An acyl carrier protein, the small helical protein that shuttles growing acyl chains through fatty acid synthesis, sets a binder a mixed problem. The site considered here, on the protein from a candidate division KSB1 bacterium, puts oily side chains along its helices, small polar ones among them, and acidic residues around the rim. A binder has to fill the greasy parts without stranding its own polar groups, and has to answer the negative charge. The binder is an antibody Fv, VH plus VL. All structures and outcomes described here are computed; none was measured in a laboratory.

Target, acyl carrier protein: MNKKESASMTNDIITEVKEVIGSSVKTGIAPENMPDDLRLAGDSLDSMAVTSLVLGLEEHFGFTFDDEDLSAEAFETVATLSQLVEKKLNGVHA
Starting design, VH and VL: VH: QVKLVQSGAEVKKPGASVKVSCKASGYTPTFYVFAWVRQAPGQGLEWIGEILAMFGNPNYAQKFQGRATMTADTSTSTVYMELSSLRSEDTAVYYCARISVKTGSNPVWGQGTTVTVSS VL: DIQMTQSPSSLSASVGDRVTITCQASQDIYKYLNWYQQKPGKAPKLLIYYADKLESGVPSRFSGSGSGTDYTFTISSLQPEDIATYYCQQLYDFPKTFGGGTKVEIK

Co-folded model of the target and the binder:
Amino acid sequence: MNKKESASMTNDIITEVKEVIGSSVKTGIAPENMPDDLRLAGDSLDSMAVTSLVLGLEEHFGFTFDDEDLSAEAFETVATLSQLVEKKLNGVHA
Amino acid sequence: QVKLVQSGAEVKKPGASVKVSCKASGYTPTFYVFAWVRQAPGQGLEWIGEILAMFGNPNYAQKFQGRATMTADTSTSTVYMELSSLRSEDTAVYYCARISVKTGSNPVWGQGTTVTVSS
Amino acid sequence: DIQMTQSPSSLSASVGDRVTITCQASQDIYKYLNWYQQKPGKAPKLLIYYADKLESGVPSRFSGSGSGTDYTFTISSLQPEDIATYYCQQLYDFPKTFGGGTKVEIK
């Protein structure tokens, strides 16, 4: 892990995910005002927005999604998407 | 294991509408895009539009804006494409395809639905 | 819209020949380009995705290359079962346009 401590890593990740969402998807909510349980599913998230968000997360965090990562459950809310990003960054081991 | 089965052939008159269904069987936890592509007799492939089925937001080629309507019913794993104000130039085989949102890999294609528009 | 110019529109070659088909995009598509094979009466079949990646189960005589606006599809040794029409498609931006197709025949 770069300079981030493990105890605060999830909160930093959520903040960064909100910034990527704000530049990739029209939510009508500034990143600093997004609740963690903000639903991403619905009319605001079409195939173009999802592609933009996927590529934006890969670029920002420096990893690559597998097709198995891309699920409706993972993209349901800011929090669930942030959990997926954390999983990719940590290389989940059980 | 995933299979796309499209509705049967249609014969329509100019000015009518057609609604083609594409039913996915088999389960996968990954989400995909359902694209609609047509091919007129002796012609190449033409992209009509696509829908991210779980979220219900389609994108259409400009040529089809206002005439094409794509919807998804996730409870029946079925996507639909409706084309209105039909003309003879709309005579084609209409394909649905389930593809990866990122790269278009792992496609599953329906068998095609022939739509014939004649007076 | 991104225009995809595919060349040639048709070709005729002998079994064992190397076949090359090109697609030129009207702007950079960043390797978001697929190649399909279509036989009469059948749905298209994906051969190559992301410009140069071979789809699972596709024979290694098929390959792709390119970047930017210029992309190439190659059959290293043409086989009788490769008689088909081949299409490129860009997946970078909407509408996800196809090239005009290349009909490949055996002499």

Numbering runs sequentially along each chain, so it may differ from standard antibody schemes. In the starting model, VH Phe31 sat among target Val50, Leu70, Ser71 and Phe75, while VH Phe55 covered Ala41 and Leu45. VH Glu50 hydrogen-bonded to target Ser47, and VH Lys102 formed a salt bridge with target Glu58. VL added Tyr32 against Leu55 and Phe94 against Met48. This design was the first reference.

Trial 1 combined two VH swaps, Glu50Tyr and Met54Ala. Glu50 held the hydrogen bond to target Ser47, and Met54 lay against target Ala72. The pair is predicted to diminish binding sharply, so the reference stayed. The model settled on no reliable placement for the variant, leaving no new contacts to read. Losing the acid's hydrogen bond and the methionine's bulk may both have hurt, but the trial cannot separate them.

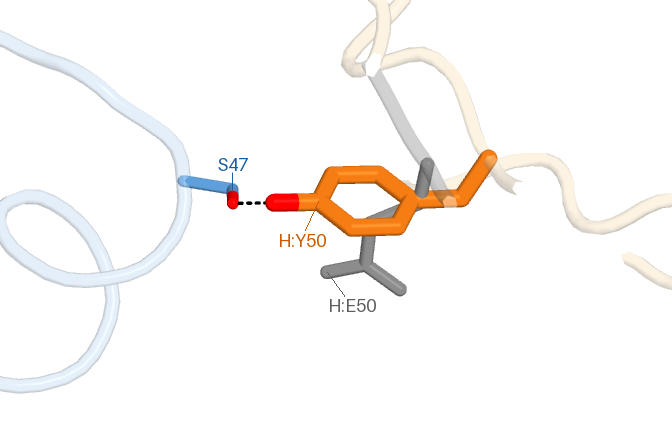
VH Glu50Tyr near target Ser47, with the old side chain in gray, the new one in orange and the target in blue. Throughout, dashed lines are the polar contacts of just the one model drawn; the description keeps to bonds found in a majority of the models.

Trial 2 made three VH swaps: Met54Gln, Asn57Thr and Pro107Gly. Met54 touched target Ala72, Asn57 hydrogen-bonded to the backbone of Asp43 and lay against Asp43 and Asp46, and Pro107 had no steady contact. Together they are predicted to leave binding about level, and the reference was kept. Gln54 still covered Ala72, while Thr57 only grazed Gly42. The contacts of Asn57 were perhaps worth little, or another swap made up for their loss.

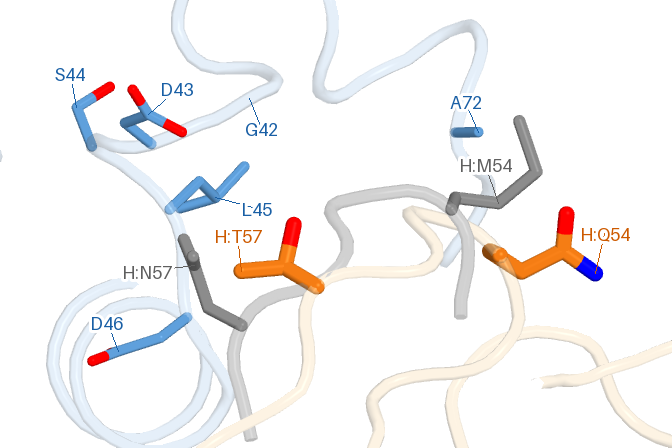
VH Asn57Thr and Met54Gln beside target Gly42, Asp43, Asp46 and Ala72.

Trial 3 joined VH Leu52Arg and Phe55Leu with VL Phe94His. Leu52 packed against target Ser47 and Val50, Phe55 against Ala41 and Leu45, and Phe94 against Met48. A sharp drop in binding is predicted, and the reference held. No trustworthy pose emerged. All three swaps shrank or polarized an oily contact, a plausible shared cause, though blame cannot be divided among them.

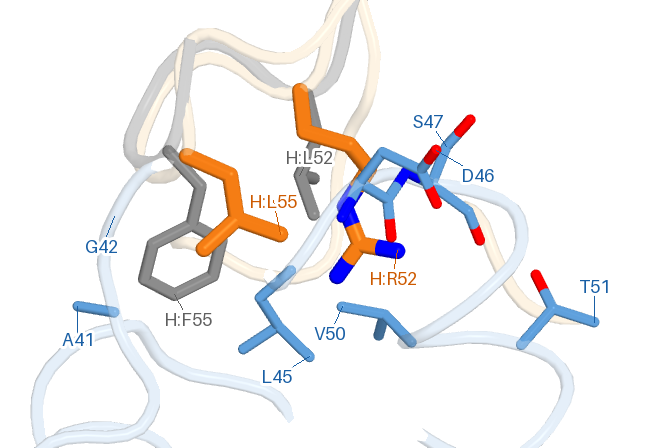
VH Phe55Leu and Leu52Arg, laid onto the earlier design's pose, near target Ala41, Leu45, Ser47 and Val50.

Trial 4 changed three VH residues: Phe31Arg, Asn57Gln and Ser100Gly. Phe31 filled the patch formed by target Val50, Leu70, Ser71 and Phe75; Asn57 made its contacts with Asp43 and Asp46; Ser100 came only lightly near Asp67. This set, too, is predicted to diminish binding by a wide margin, so it was not carried forward. Again the variant had no dependable pose. A charged arginine is a poor replacement for an aromatic ring in an oily patch, which may be the main problem.

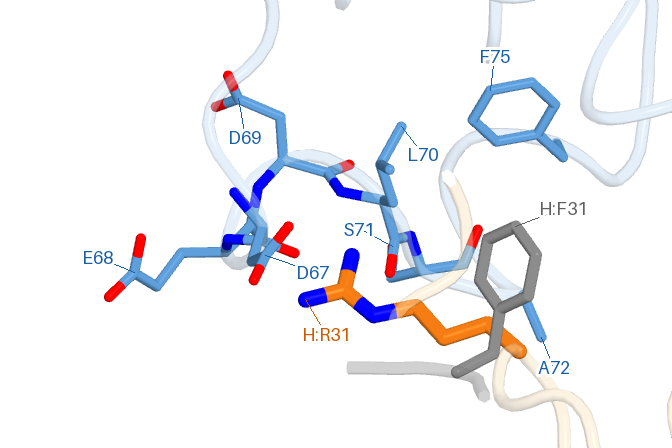
VH Phe31Arg, laid onto the earlier design's pose, near target Leu70, Ser71 and Phe75.

Trial 5 paired VH Pro29Ala and Val33Tyr with VL Tyr32Leu. Pro29 had no steady contact, Val33 brushed target Ser47, and VL Tyr32 lay against Leu55. Predicted binding hardly moved, and the reference remained. Tyr33 now packed on Ser47, but Leu32 lost its hold on Leu55, and VH Asn57 let go of Asp43. Gains and losses may simply have offset each other.

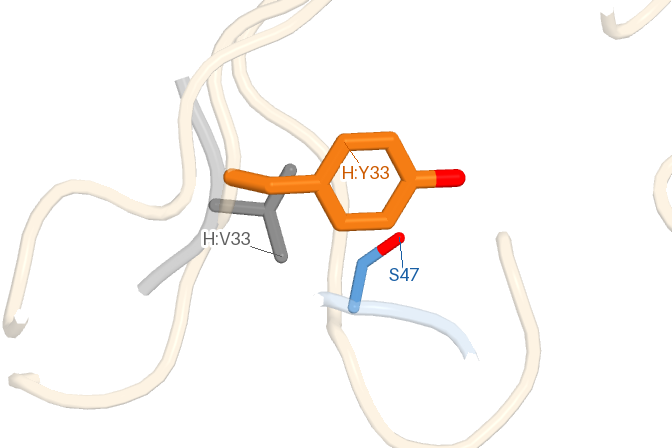
VH Val33Tyr beside target Ser47.

Trial 6 brought VH Phe31Met and Met54Glu together with VL Tyr32Phe. As before, Phe31 occupied the patch around Leu70 and Phe75, Met54 touched Ala72, and VL Tyr32 touched Leu55. The trio is predicted to boost binding, and it became the new reference. Met31 kept Leu70, Ser71 and Phe75, added Ala72, and gained a backbone-to-backbone hydrogen bond with Leu70. Glu54 and Phe32 held their predecessors' contacts, and VH Thr30 now reached Asp67 and Leu70. Methionine is oily and flexible, which may suit this patch, but the three swaps share the credit.

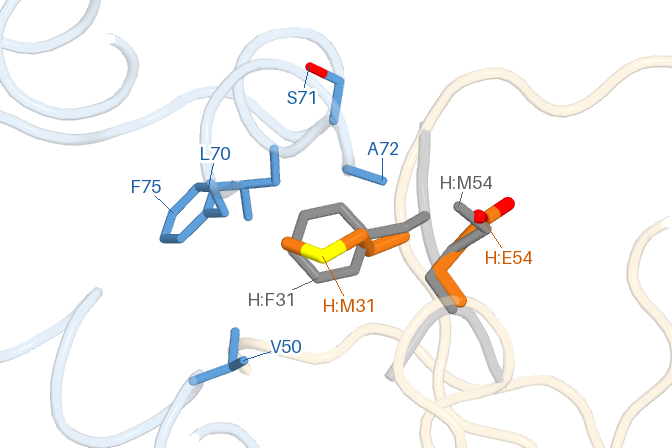
VH Phe31Met and Met54Glu near target Val50, Leu70, Ser71, Ala72 and Phe75.

Trial 7 tested VH Phe55Asn with VH Asn106Arg. In the new reference, Phe55 packed against target Ala41, Leu45 and Val50, and Asn106 hydrogen-bonded to Asp67. The result is predicted to diminish binding, and both swaps were dropped. Asn55 hydrogen-bonded to the backbone of Leu45, and Arg106 formed a salt bridge with Asp67. These polar gains apparently did not repay the lost aromatic packing.

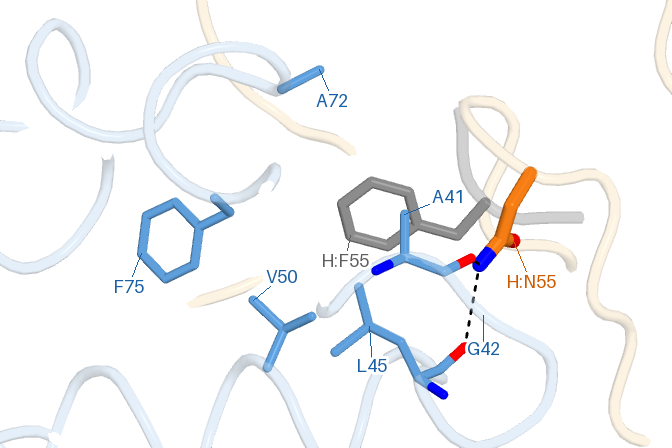
VH Phe55Asn near target Ala41, Leu45 and Val50.

Trial 8 put together VH Phe55Trp, VH Val101Ala and VL Phe94Ser. Phe55 had the same oily contacts, Val101 packed on target Val50 with its backbone hydrogen-bonded to Thr51, and VL Phe94 covered Met48. Binding is predicted to diminish severely, so the reference stood. Trp55 still packed on Ala41 and Leu45 and reached Ala72, but Ala101 made only faint contacts and Ser94 none that lasted. Lost oily surface at those two positions is a likely cause, though the larger tryptophan is not cleared.

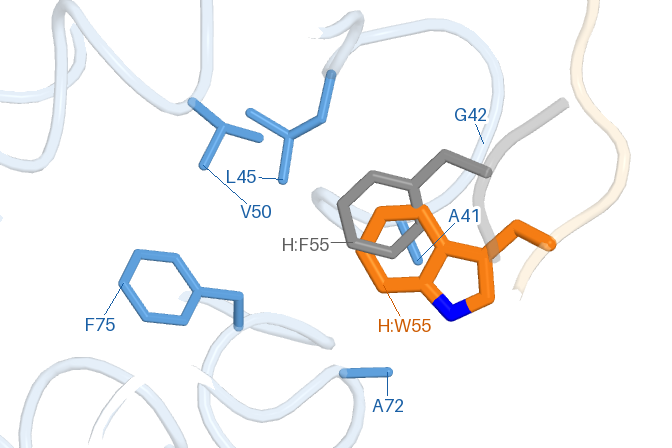
VH Phe55Trp near target Ala41, Leu45, Val50 and Ala72.

Trial 9 stayed within VL: Tyr30Ser and Tyr92Gly. Neither tyrosine had a steady contact with the target. The two swaps together are predicted to boost binding, and they entered the reference. Ser30 still touched nothing, Gly92 merely skimmed Met48, and VH Asn106 even lost its hydrogen bond to Asp67. The contacts do not explain the gain.

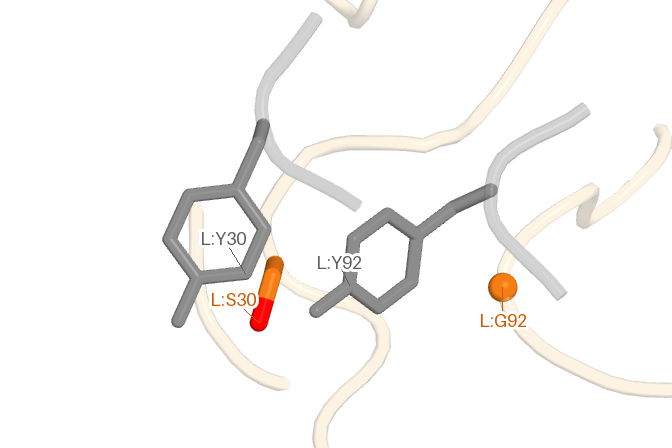
VL Tyr92Gly and Tyr30Ser, with no target residue close enough to be drawn.

Trial 10 made two VH swaps, Ala53Val and Gly104Gln, at positions with no steady target contact. The pair is predicted to leave binding much as it was, and the reference did not change. Val53 remained idle, while Gln104 packed on target Thr51 and hydrogen-bonded to it. Elsewhere, VH Leu52 lost Val50 and VH Asn57 lost its hydrogen bond to the backbone of Gly42, which may have cancelled the benefit.

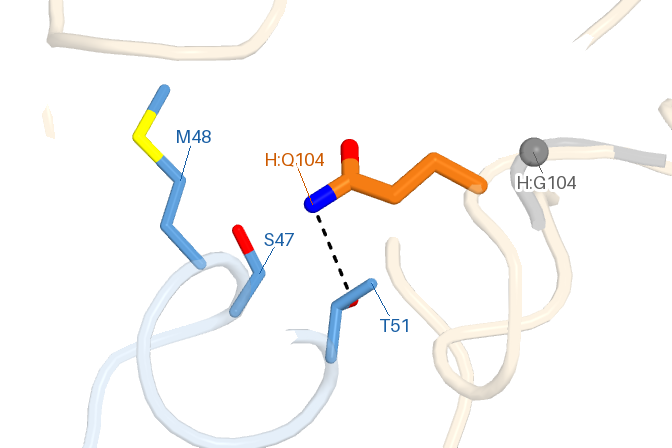
VH Gly104Gln near target Ser47, Met48 and Thr51.

Trial 11 returned to VH Gly104Gln, now with VH Val33Ala and Ser100Glu. Val33 packed on target Ser47, Ser100 barely reached Asp67, and Gly104 was idle. This set is predicted to boost binding and became the reference. Gln104 hydrogen-bonded to Ser47, both side chain and backbone, and to Thr51. Ala33 only grazed Ser47, and Glu100 sat near the like-charged Asp67, an unfavorable pairing on its face. Glutamine's new polar contacts are a reasonable explanation, but the same swap brought no gain in trial 10, so its companions may matter.

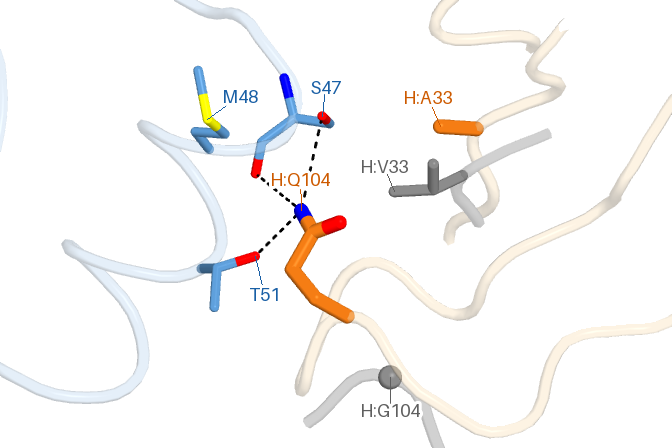
VH Gly104Gln and Val33Ala near target Ser47, Met48 and Thr51.

Trial 12 combined VH Lys102His and Thr103Val. In the current reference, Lys102 formed a salt bridge with target Asp67, hydrogen-bonded to the backbone of Phe65, and packed on Phe65 and Leu70; Thr103 lightly touched Thr51. The change is predicted to diminish binding greatly, and it was set aside. His102 packed on Val54 and Leu70 without the salt bridge, and Val103 had no steady contact. Histidine is usually neutral near physiological pH, so lost positive charge beside the acids is the likeliest reason.

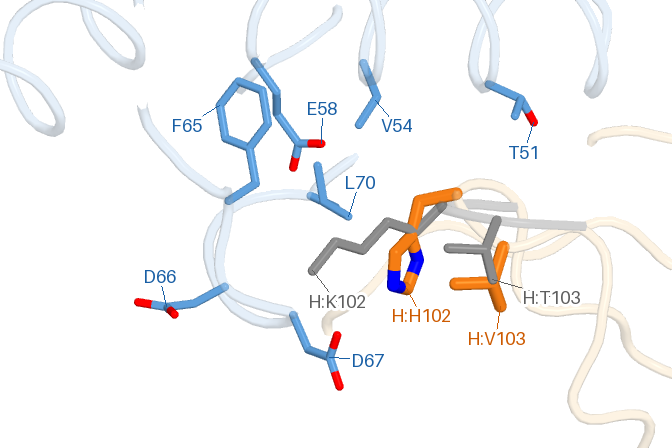
VH Lys102His and Thr103Val near target Thr51, Val54, Phe65, Asp67 and Leu70.

Trial 13 introduced leucine at three VH positions: Glu50Leu, Phe55Leu and Thr103Leu. Glu50 hydrogen-bonded to target Ser47, Phe55 packed on Ala41, Leu45 and Ala72, and Thr103 brushed Thr51. Binding is again predicted to diminish by a large amount, leaving the reference in place. The model offered no confident placement. Leucine cannot replace the hydrogen bond of Glu50, one probable contributor among the three.

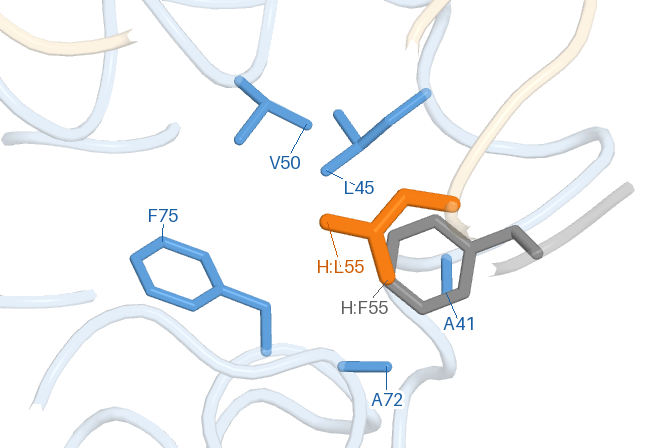
VH Phe55Leu near target Ala41, Leu45 and Ala72.

Trial 14 made two VL swaps, Asp52Asn and Gly92Asn. Asp52 had no steady contact, and Gly92 only skimmed target Met48. The pair is predicted to diminish binding, so neither was kept. Asn92 touched Met48 as faintly as glycine had. Meanwhile, VH Lys102 left Phe65 and traded its salt bridge with Asp67 for one with Glu58. That shift may be part of the cost, though why these swaps would trigger it is unclear.

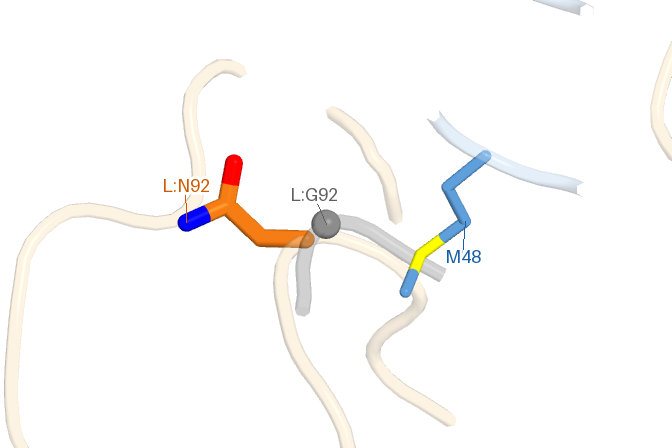
VL Gly92Asn near target Met48.

Trial 15 set VH Pro29Lys beside VL Gly92Trp. Pro29 packed on target Glu68, and Gly92 still skimmed Met48. Together they are predicted to diminish binding, and the reference stayed. Lys29 made only passing contact with Leu70 and Ser71, and Trp92 gained nothing firm on Met48. VH Lys102 again moved to Glu58 and lost Phe65. A lysine near Glu68 might have been expected to help, but no salt bridge appeared.

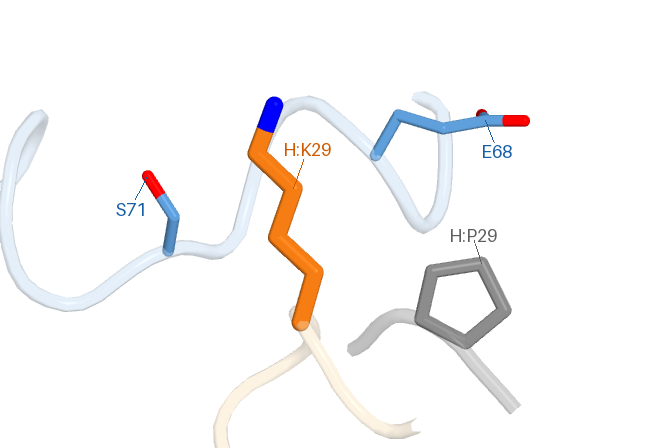
VH Pro29Lys near target Glu68 and Ser71.

The best design overall is therefore the one from trial 11, which carries VH Phe31Met, Val33Ala, Met54Glu, Ser100Glu and Gly104Gln, and VL Tyr30Ser, Tyr32Phe and Tyr92Gly. It is predicted to bind far better than the starting design, with moderate confidence in its modelled interface.

Final design, VH and VL: VH: QVKLVQSGAEVKKPGASVKVSCKASGYTPTMYAFAWVRQAPGQGLEWIGEILAEFGNPNYAQKFQGRATMTADTSTSTVYMELSSLRSEDTAVYYCARIEVKTQSNPVWGQGTTVTVSS VL: DIQMTQSPSSLSASVGDRVTITCQASQDISKFLNWYQQKPGKAPKLLIYYADKLESGVPSRFSGSGSGTDYTFTISSLQPEDIATYYCQQLGDFPKTFGGGTKVEIK

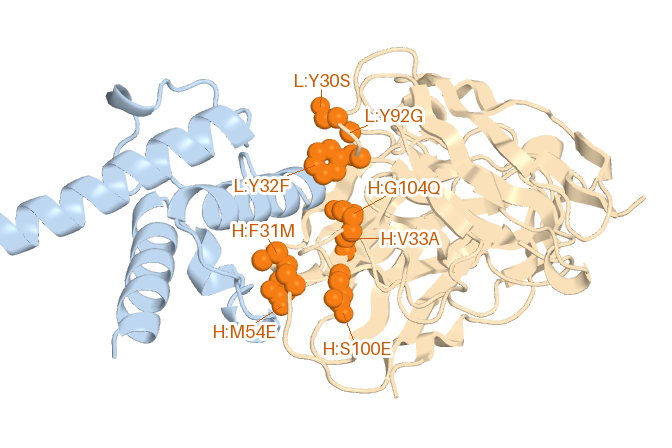
The whole final complex, with the target in pale blue, the binder in pale orange, and the side chains that differ from the start as orange spheres.

What does this target want from a binder? Every trial mixed swaps, so these lessons are what the predictions favor, not isolated effects. They favor an oily residue at VH 31, against target Leu70 and Phe75; methionine came with a gain, arginine with a steep loss. They favor phenylalanine at VH 55, since sets containing leucine, asparagine or tryptophan there all fell. Leu52 and Val101 in VH and Phe94 in VL look worth keeping as oily contacts, and VL 32 is best kept oily too, with phenylalanine in the best design.

Polar groups matter at fewer points. The predictions favor glutamate at VH 50, facing Ser47, and lysine at VH 102, facing the acidic rim. Glutamine at VH 104 can reach Ser47 and Thr51, though its benefit depended on context. VH 54 accepted glutamine or glutamate, while the set with alanine fell. At VL 92, glycine looks safer than tyrosine, asparagine or tryptophan, for reasons the contacts leave open. Above all, avoid placing charge in the oily patch, trimming the side chains that fill it, or giving up the lysine that answers the target's acids.